# Mutations in a nanobody modelled against a bacterial dehydratase

Target, a bacterial dehydratase: MTSDAMTVARLKSEAKLRARGHRFEDFEAGQSYTHHWGRTVTTADNTLFCVLTLHYNPQYTNAALATAQGHPDTPVNPLLVFNTVFGLSVEDLSEGGGPFLGVDELAYLKPVYPGDTLYASSVVVSARPATNRAGYGIVTWHTRGTNQHGEAVITFKRSNLVRTRNQ

Starting nanobody, numbered sequentially like the target: QVQLVESGGGLVQAGGSLRLSCAASGFSISIEYMRWYRQAPGKEREWVAAINSDSSRIYYADSVKGRFTISRDNAKNTVYLQMNSLKPEDTAVYYCNVDAWGADTPVKEYWGQGTQVTVSA

Co-folded model of the target and the binder:
């Protein structure tokens, strides 16, 4: 029984509500997030990213070269891995707005190949009021990207200004 | 000191079942992706199963789908692998594995010492 089990009423009752746009006061050191989206990275994504960013290293687009270098396929550009994992975290961490301040401790732990699916999780490192930016705090998160086998592939810390609720 | 200790291995006839446990100490598994791997003699280690922190994402290698079930008990800091309908090709040392991390703790990979599973024809 496929289509009849998915009436509008059933869809509404089974839908999961998620909080929209966290504010500075919602973040507390040690708090963790499992970001609910995942993204399979394809060869087309990798090639497009490399062309658009002028990243002409052939190991990302020449499978014969990548194989000669010991890879099973062209590896996904590490910067594409970073941007994908970063993007997976945005809804929970920085959707509410505020400038991105920077990234620290970026490390690539395992190669990613086309066909791999990336997921992300984060832990709050610190949250403190911004001294020169009324209406904002500074939040730092430690984010880990994992593949479909649960293996860590990338880790980084990032900081944003995050809007407060009480302005 | 972070430690992973597997148990529950043994000798079993084909078609039988075993339940493996992986007890973690020195860290909490509550935020961790926990994984099982296995290595047969003369072969490369292969991934078997993974479970995320709240059991909302569970994955299996194709060779074990439908026969193996990974689960976790965060209160006991323990991960399990229920292995049913065992086949001789499931014979291997089974390892528990984690990339442990925290707010100010760098990601670091840990392995247990393994538990032997032997499936006789």
């Amino acid at each position: 029984m496929t289509s009849d089990a998915m009436t509008v009423a059933r869809l509404k009752s089974e839908a999961k509500l998620r909080a929209r746009g966290h504010r500075f006061e919602d973040f507390e050191a040690g708090q963790s997030y499992t970001h609910h989206w995942g993204r399979t990275v394809t060869t087309a994504d990798n090639t497009l990213f490399c062309v658009l960013t002028l990243h002409y290293n052939p190991q990302y687009t020449n499978a014969a070269l990548a194989t000669a270098q010991g890879h099973p396929d062209t590896p996904v550009n590490p910067l594409l891995v970073f941007n994908t994992v970063f993007g997976l975290s945005v809804e929970d961490l920085s959707e509410g707005g505020g400038p991105f301040l920077g990234v620290d401790e970026l490390a690539y732990l395992k190669p990613v190949y086309p066909g791999d699916t990336l997921y992300a999780s984060s832990v709050v490192v610190s949250a403190r009021p911004a001294t020169n930016r009324a209406g904002y705090g500074i939040v730092t998160w430690h984010t880990r990207g994992t593949n479909q086998h649960g293996e860590a592939v990338i880790t980084f810390k990032r900081s944003n200004l995050v809007r407060t609720r009480n302005q | 000191q972070v430690q992973l200790v597997e148990s529950g291995g043994g000798l079993v006839q084909a078609g039988g079942s075993l339940r493996l446990s992986c007890a973690a100490s020195g860290f909490s598994i509550s935020i961790e992706y926990m994984r099982w791997y296995r290595q047969a003699p003369g072969k490369e280690r292969e991934w078997v199963a993974a479970i995320n922190s709240d059991s909302s994402r569970i994955y299996y290698a194709d060779s074990v789908k439908g026969r193996f079930t990974i689960s976790r008990d965060n209160a006991k800091n323990t991960v399990y692998l229920q292995m049913n309908s065992l086949k001789p090709e499931d014979t291997a040392v089974y390892y528990c594995n984690v990339d442990a991390w925290g707010a100010d703790t760098p990601v670091k990979e840990y392995w247990g010492q393994g538990t032997q599973v032997t499936v006789s024809a």

All structures were computed, and the binding changes reported here are predictions for each variant, not measurements.

## I31P and A103L

The mutant carrying I31P in CDR1 and A103L in CDR3 appeared to bind far less strongly than the starting design and could not be placed reliably. Binder Ala103 had packed against target Val125 and made a backbone hydrogen bond to His142, whereas binder Ile31 only grazed the surface. Leucine may have crowded its site, or proline may have distorted CDR1.

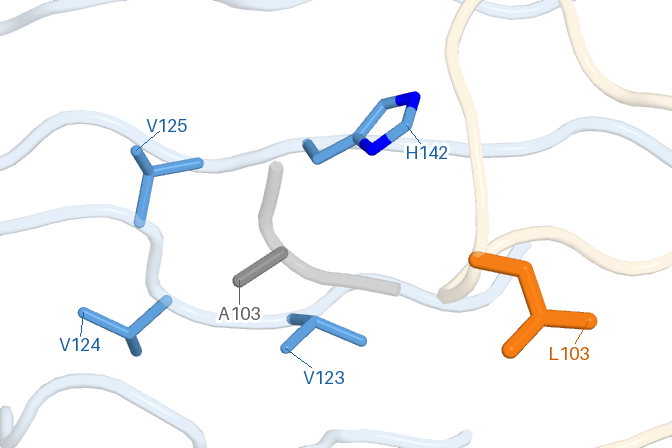
A103L overlaid on the earlier pose near target Val123, Val125 and His142, with the old side chain gray, the new one orange and target residues blue. These views use one predicted model apiece and draw its polar contacts as dashes; only those that persist from model to model count as bonds in the text.

## I31T and A50N

Once I31T in CDR1 and A50N in CDR2 were in the sequence, predicted affinity was lower. Binder Asn50 hydrogen-bonded to the backbone of target Gln148 and packed against His149, while Thr31 stayed peripheral. Binder Tyr33 lost its packing on target Thr146. The added hydrogen bond thus brought no net gain, and the starting design remained the incumbent.

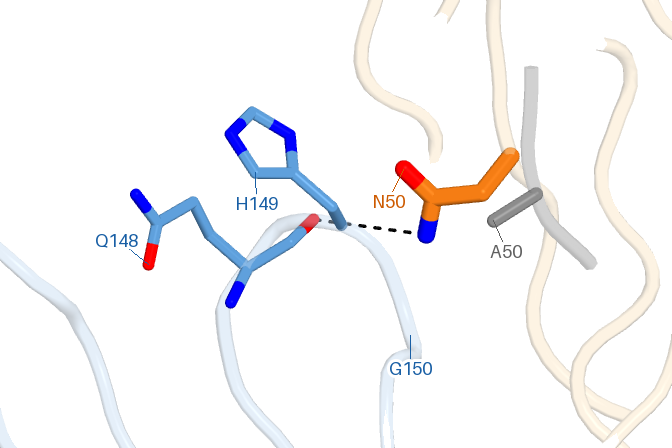
A50N beside target Gln148, His149 and Gly150.

## R35K and D99R

With R35K in CDR1 and D99R in CDR3, the binder fell far short of the incumbent in the prediction, leaving its position uncertain. Binder Arg35 had hydrogen-bonded to the backbone of target Gly150 and packed against Glu151. Binder Asp99 had hydrogen-bonded to Arg144 and Ala152. Lysine lacks arginine's broad hydrogen-bonding group, and Arg99 would bring positive charge near target Arg144, so either mutation could have been responsible.

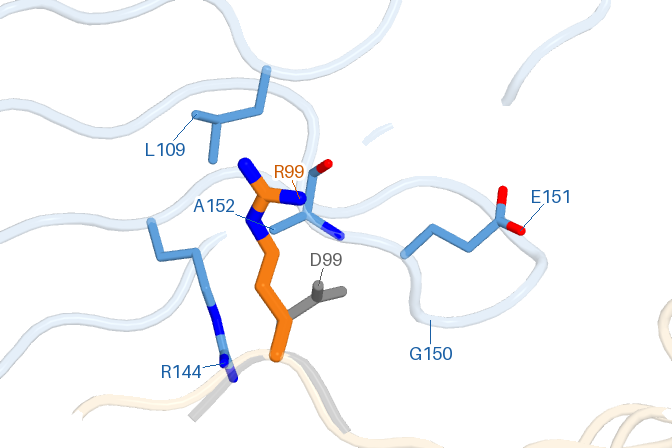
D99R overlaid on the earlier pose near target Arg144, Glu151 and Ala152.

## A50I and S53Y

The CDR2 mutant A50I/S53Y was predicted to bind far more weakly than the incumbent, and no dependable complex emerged. Binder Ala50 had lain lightly against target His149 and Gly150, and Ser53 against Thr34. Both replacements were bulkier, suggesting that at least one site lacked spare room.

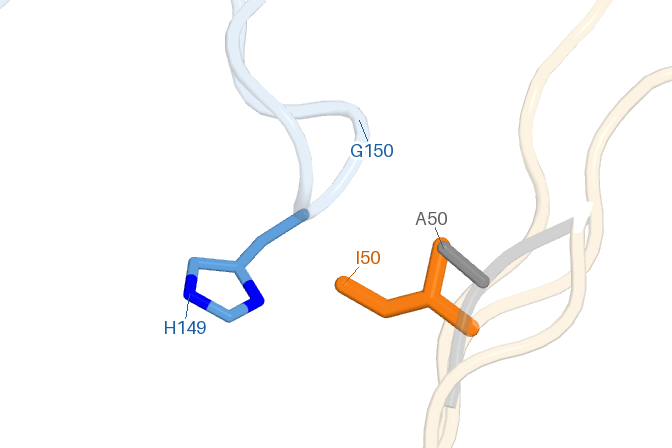
A50I beside target His149 and Gly150.

## Y33S and D99R

Once Y33S in CDR1 was combined with D99R, expected affinity dropped sharply and the binding mode was unresolved. Serine could hardly reproduce the packing of binder Tyr33 against target Thr146 and Gly150. However, D99R had already appeared in a similarly poor mutant, so the serine's contribution was unknown.

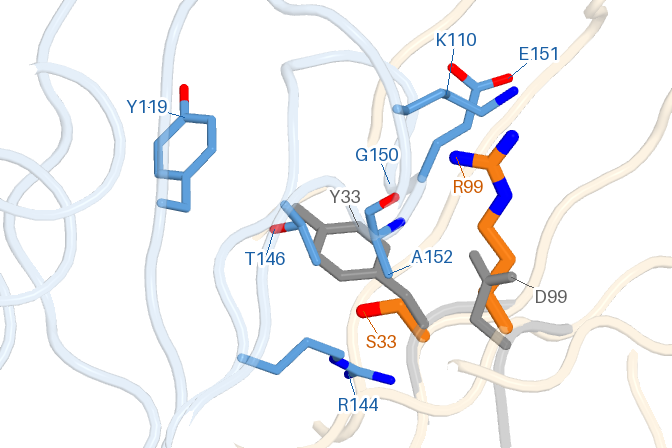
D99R and Y33S overlaid on the earlier pose near target Arg144, Thr146, Gly150 and Ala152.

## D99G and W101L

With D99G and W101L in CDR3, the modelled binder greatly underperformed the incumbent and found no convincing orientation. Binder Trp101 had covered target Ser121 to Val123 and His142 to Arg144, a broad strand surface that leucine probably could not span. Glycine also removed the Asp99 side chain, so the loss could not be assigned to either mutation alone.

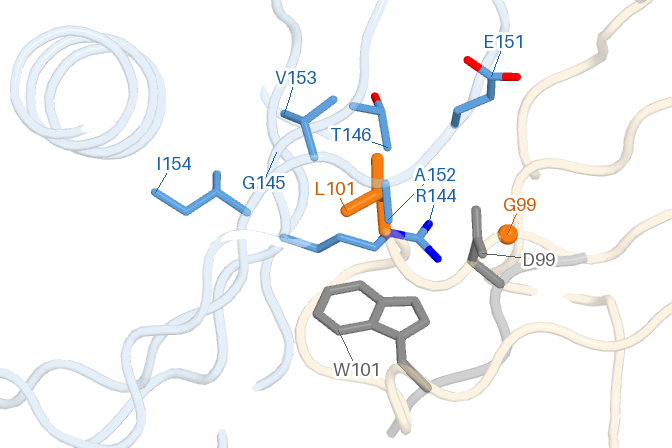
W101L and D99G overlaid on the earlier pose near target Arg144, Glu151 and Ala152.

## Y33R

The single mutant Y33R appeared to bind far less strongly than the incumbent, without a trustworthy pose. It exchanged the ring lying against target Thr146 and Gly150 for a long cationic side chain. Repulsion from nearby target Arg144 was a plausible cause.

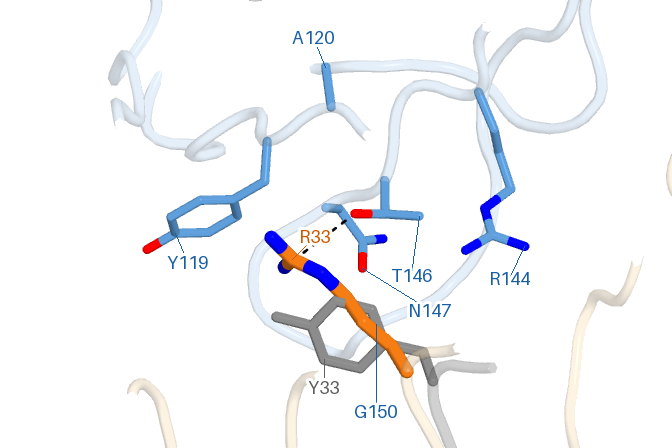
Y33R beside target Arg144, Thr146 and Gly150.

## A100V and V107I

Once A100V and V107I were in CDR3, predicted affinity was higher, and this mutant became the incumbent. Binder Ile107 packed against target Leu109, Arg144 and Thr155, as valine had, and its extra carbon may have filled the site better. Position 100 made no consistent target contact, though valine could have affected the loop's shape. The gain came despite binder Asp99 losing its backbone hydrogen bond to target Arg144.

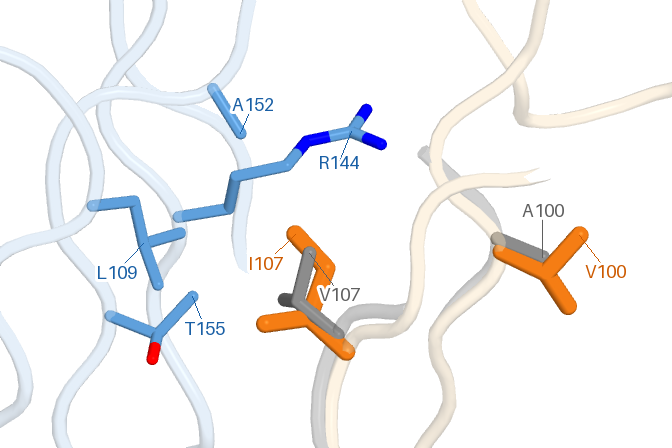
V107I and A100V near target Leu109, Arg144 and Thr155.

## I31T and Y59D

With I31T in CDR1 and Y59D in CDR2, the binder outperformed the incumbent in the prediction, and both mutations were retained. The contacts did not explain this. Binder Tyr59 had hydrogen-bonded to target Tyr119 and packed against it and Gln148, whereas Asp59 only brushed Gln148. Binder Arg57 lost a hydrogen bond to the backbone of target His36, and Thr31 remained marginal.

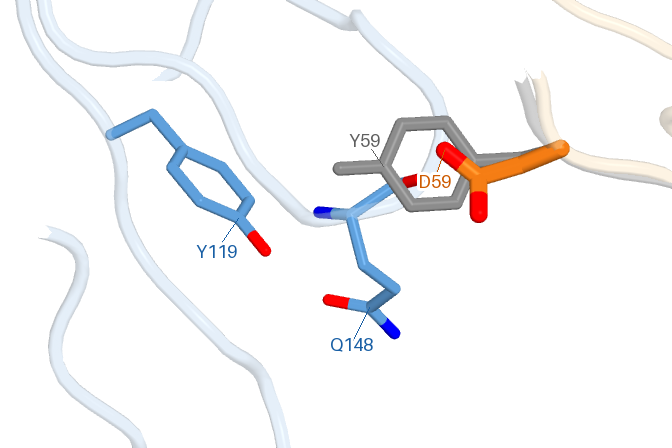
Y59D beside target Tyr119 and Gln148.

## A103T and T105H

The CDR3 mutant A103T/T105H was predicted to bind less strongly than the incumbent. Binder Thr103 reached target Val123 as well as Val125, while position 105 made only glancing contact with His142 before and after. A hydroxyl may have suited the two valines poorly, although the mutations were not tested separately.

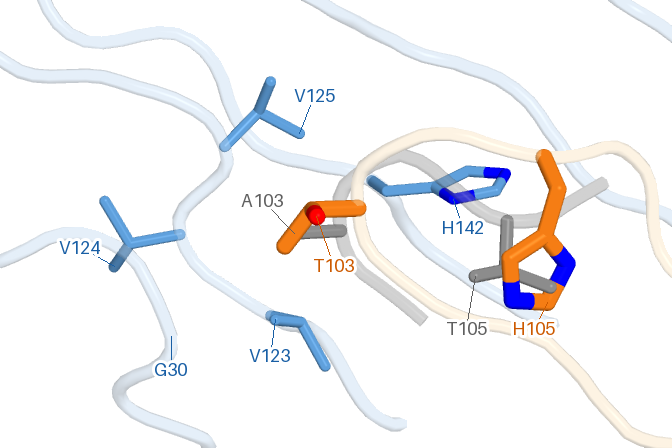
A103T and T105H near target Val123, Val125 and His142.

## R57S and I107K

Once R57S in CDR2 and I107K in CDR3 were introduced, computed affinity was far lower and the complex was poorly defined. Binder Arg57 had hydrogen-bonded to and packed against target Tyr119, which serine was probably too short to reach. Lys107 would put a positive charge between target Leu109 and Arg144. Either could account for the result.

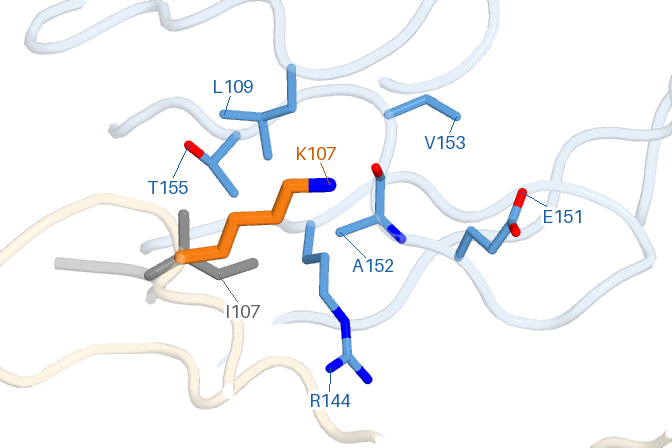
I107K overlaid on the earlier pose near target Leu109, Arg144 and Thr155.

## E32Q

With E32Q in CDR1, the binder was predicted to surpass the incumbent and replaced it. Binder Glu32 had formed a salt bridge with target Arg144, which Gln32 scarcely contacted. Binder Tyr33 now packed against that arginine. The salt bridge was therefore dispensable in the model, perhaps because exposed ion pairs compete with water.

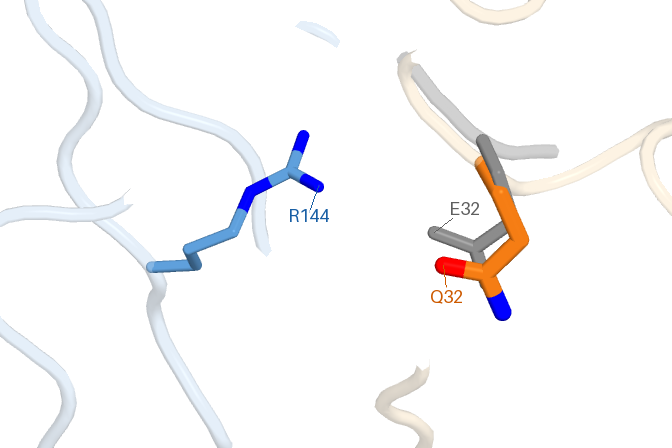
E32Q beside target Arg144.

## D99T

The D99T mutant appeared to bind far more weakly than the incumbent and could not be positioned with confidence. Binder Asp99 had packed against target Ala152 and hydrogen-bonded to its backbone. This isolated mutation agreed with the earlier pairs containing arginine or glycine here, suggesting that the carboxylate helped hold CDR3 against the target loop.

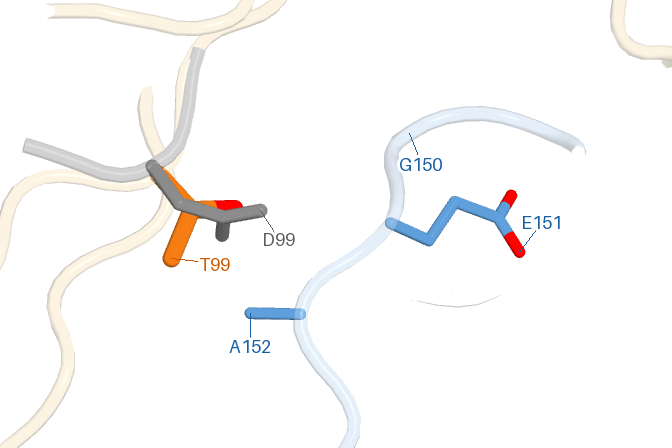
D99T overlaid on the earlier pose near target Gly150, Glu151 and Ala152.

## I107T

Once I107T was in the sequence, predicted affinity was lower. Binder Thr107 kept contact with target Leu109 but lost Arg144 and Thr155. Binder Tyr33 also stopped packing against target Arg144, as did framework Tyr37 against target Glu151. Threonine is branched like isoleucine but smaller and more polar, so the site apparently preferred nonpolar bulk.

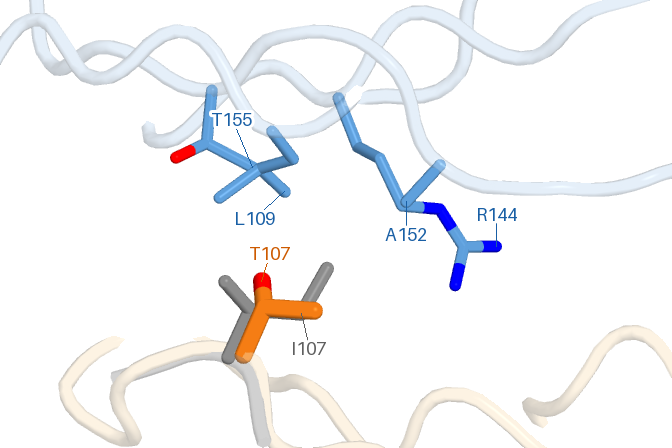
I107T beside target Leu109, Arg144 and Thr155.

## D59Y and I107V

With the reversions D59Y and I107V in place, the modelled binder performed far worse than the incumbent. Binder Tyr59 again packed against target Tyr119, and binder Arg57 regained its hydrogen bond to the His36 backbone. However, binder Val107 and Tyr33 both lost their packing on target Arg144. Packing there may have mattered more than the restored CDR2 contacts, though neither reversion was isolated.

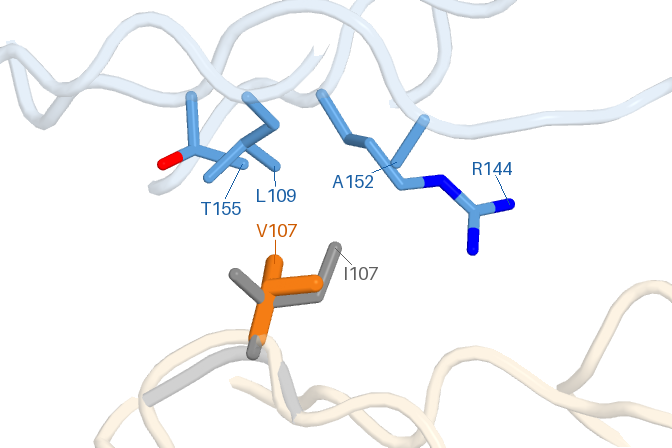
I107V beside target Leu109, Arg144 and Thr155.

## Y33L

The Y33L mutant was predicted to bind more strongly and became the incumbent. Binder Tyr33 had packed against target Arg144, Thr146 and Gly150, whereas Leu33 kept only Gly150. The contacts alone did not explain the gain. Together with the serine and arginine mutants, it suggested that this site suited a hydrophobic side chain but needed no ring.

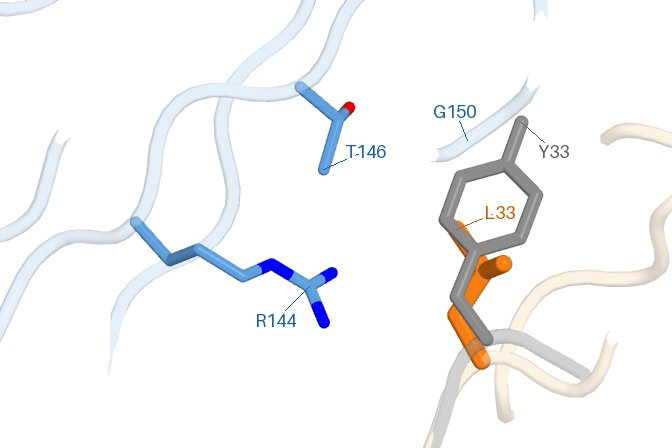
Y33L beside target Arg144, Thr146 and Gly150.

## R57L

Once R57L was in CDR2, expected affinity fell steeply and no reliable pose remained. Binder Arg57 had by then retained only its packing against target Tyr119. As with the earlier serine, the shorter, neutral replacement may have lacked the reach or charge to engage that aromatic ring.

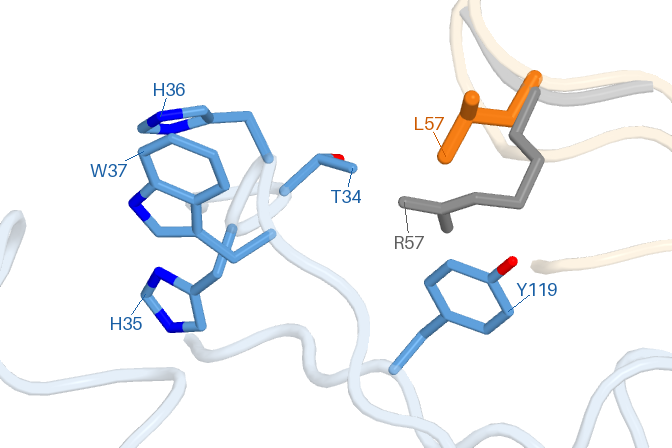
R57L overlaid on the earlier pose near target His35, His36 and Tyr119.

## L33D and K108Y

With L33D in CDR1 and K108Y in CDR3, the binder underperformed the incumbent in the prediction. Binder Asp33 formed a salt bridge with target Arg144 in place of leucine's packing on Gly150. Position 108 had no persistent target contact in either form. The result fitted a hydrophobic preference at position 33, although an indirect effect of Tyr108 could not be excluded.

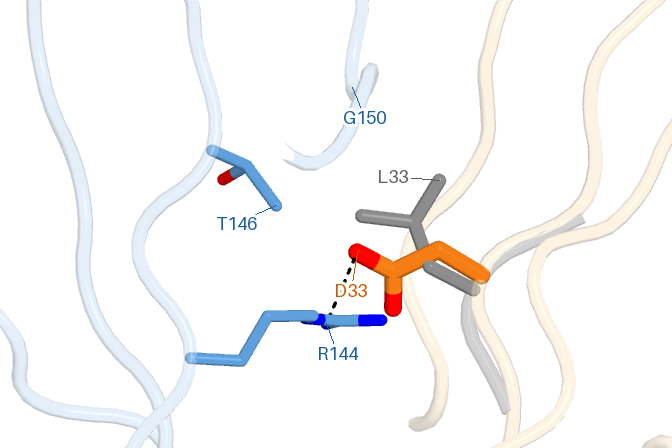
L33D beside target Arg144, Thr146 and Gly150.

## The design and its interface

The best design was the incumbent established by Y33L, carrying I31T, E32Q, Y33L, Y59D, A100V and V107I. It was predicted to bind far better than the starting nanobody, with a confidently modelled interface.

Final sequence: QVQLVESGGGLVQAGGSLRLSCAASGFSISTQLMRWYRQAPGKEREWVAAINSDSSRIDYADSVKGRFTISRDNAKNTVYLQMNSLKPEDTAVYYCNVDVWGADTPIKEYWGQGTQVTVSA

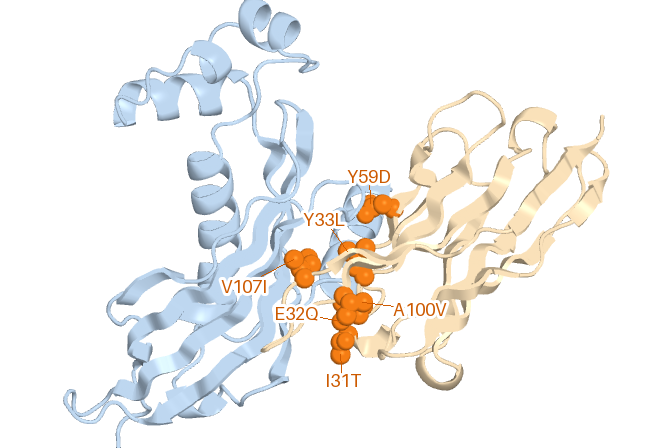
The final complex, with the target pale blue, the binder pale orange and side chains that differ from the start as orange spheres.

On the target's strands, the predictions favored a large aromatic residue at binder position 101, covering Ser121 to Val123 and His142 to Arg144. Binder Gly102 supplied a backbone hydrogen bond to target His142, and a small alanine at 103 fitted against Val123 and Val125. Isoleucine was preferred at binder position 107, against target Leu109, Arg144 and Thr155, and arginine at 57, against Tyr119.

The target loop from His149 to Glu151 was held by binder Leu33 and by Arg35, Tyr37 and Trp47, which each combined packing with a hydrogen bond. The last two were never varied. Aspartate was favored at binder position 99, although it was not among the final design's main contacts.

The predictions argued against charge at binder position 33, polar residues at 107 and replacement of Arg57 or Asp99. Less certainly, because the evidence came from paired mutations, they disfavored added bulk at 50, 53 and 103 and substitution of Arg35 or Trp101. Around target Arg144, they favored hydrophobic packing over salt bridges.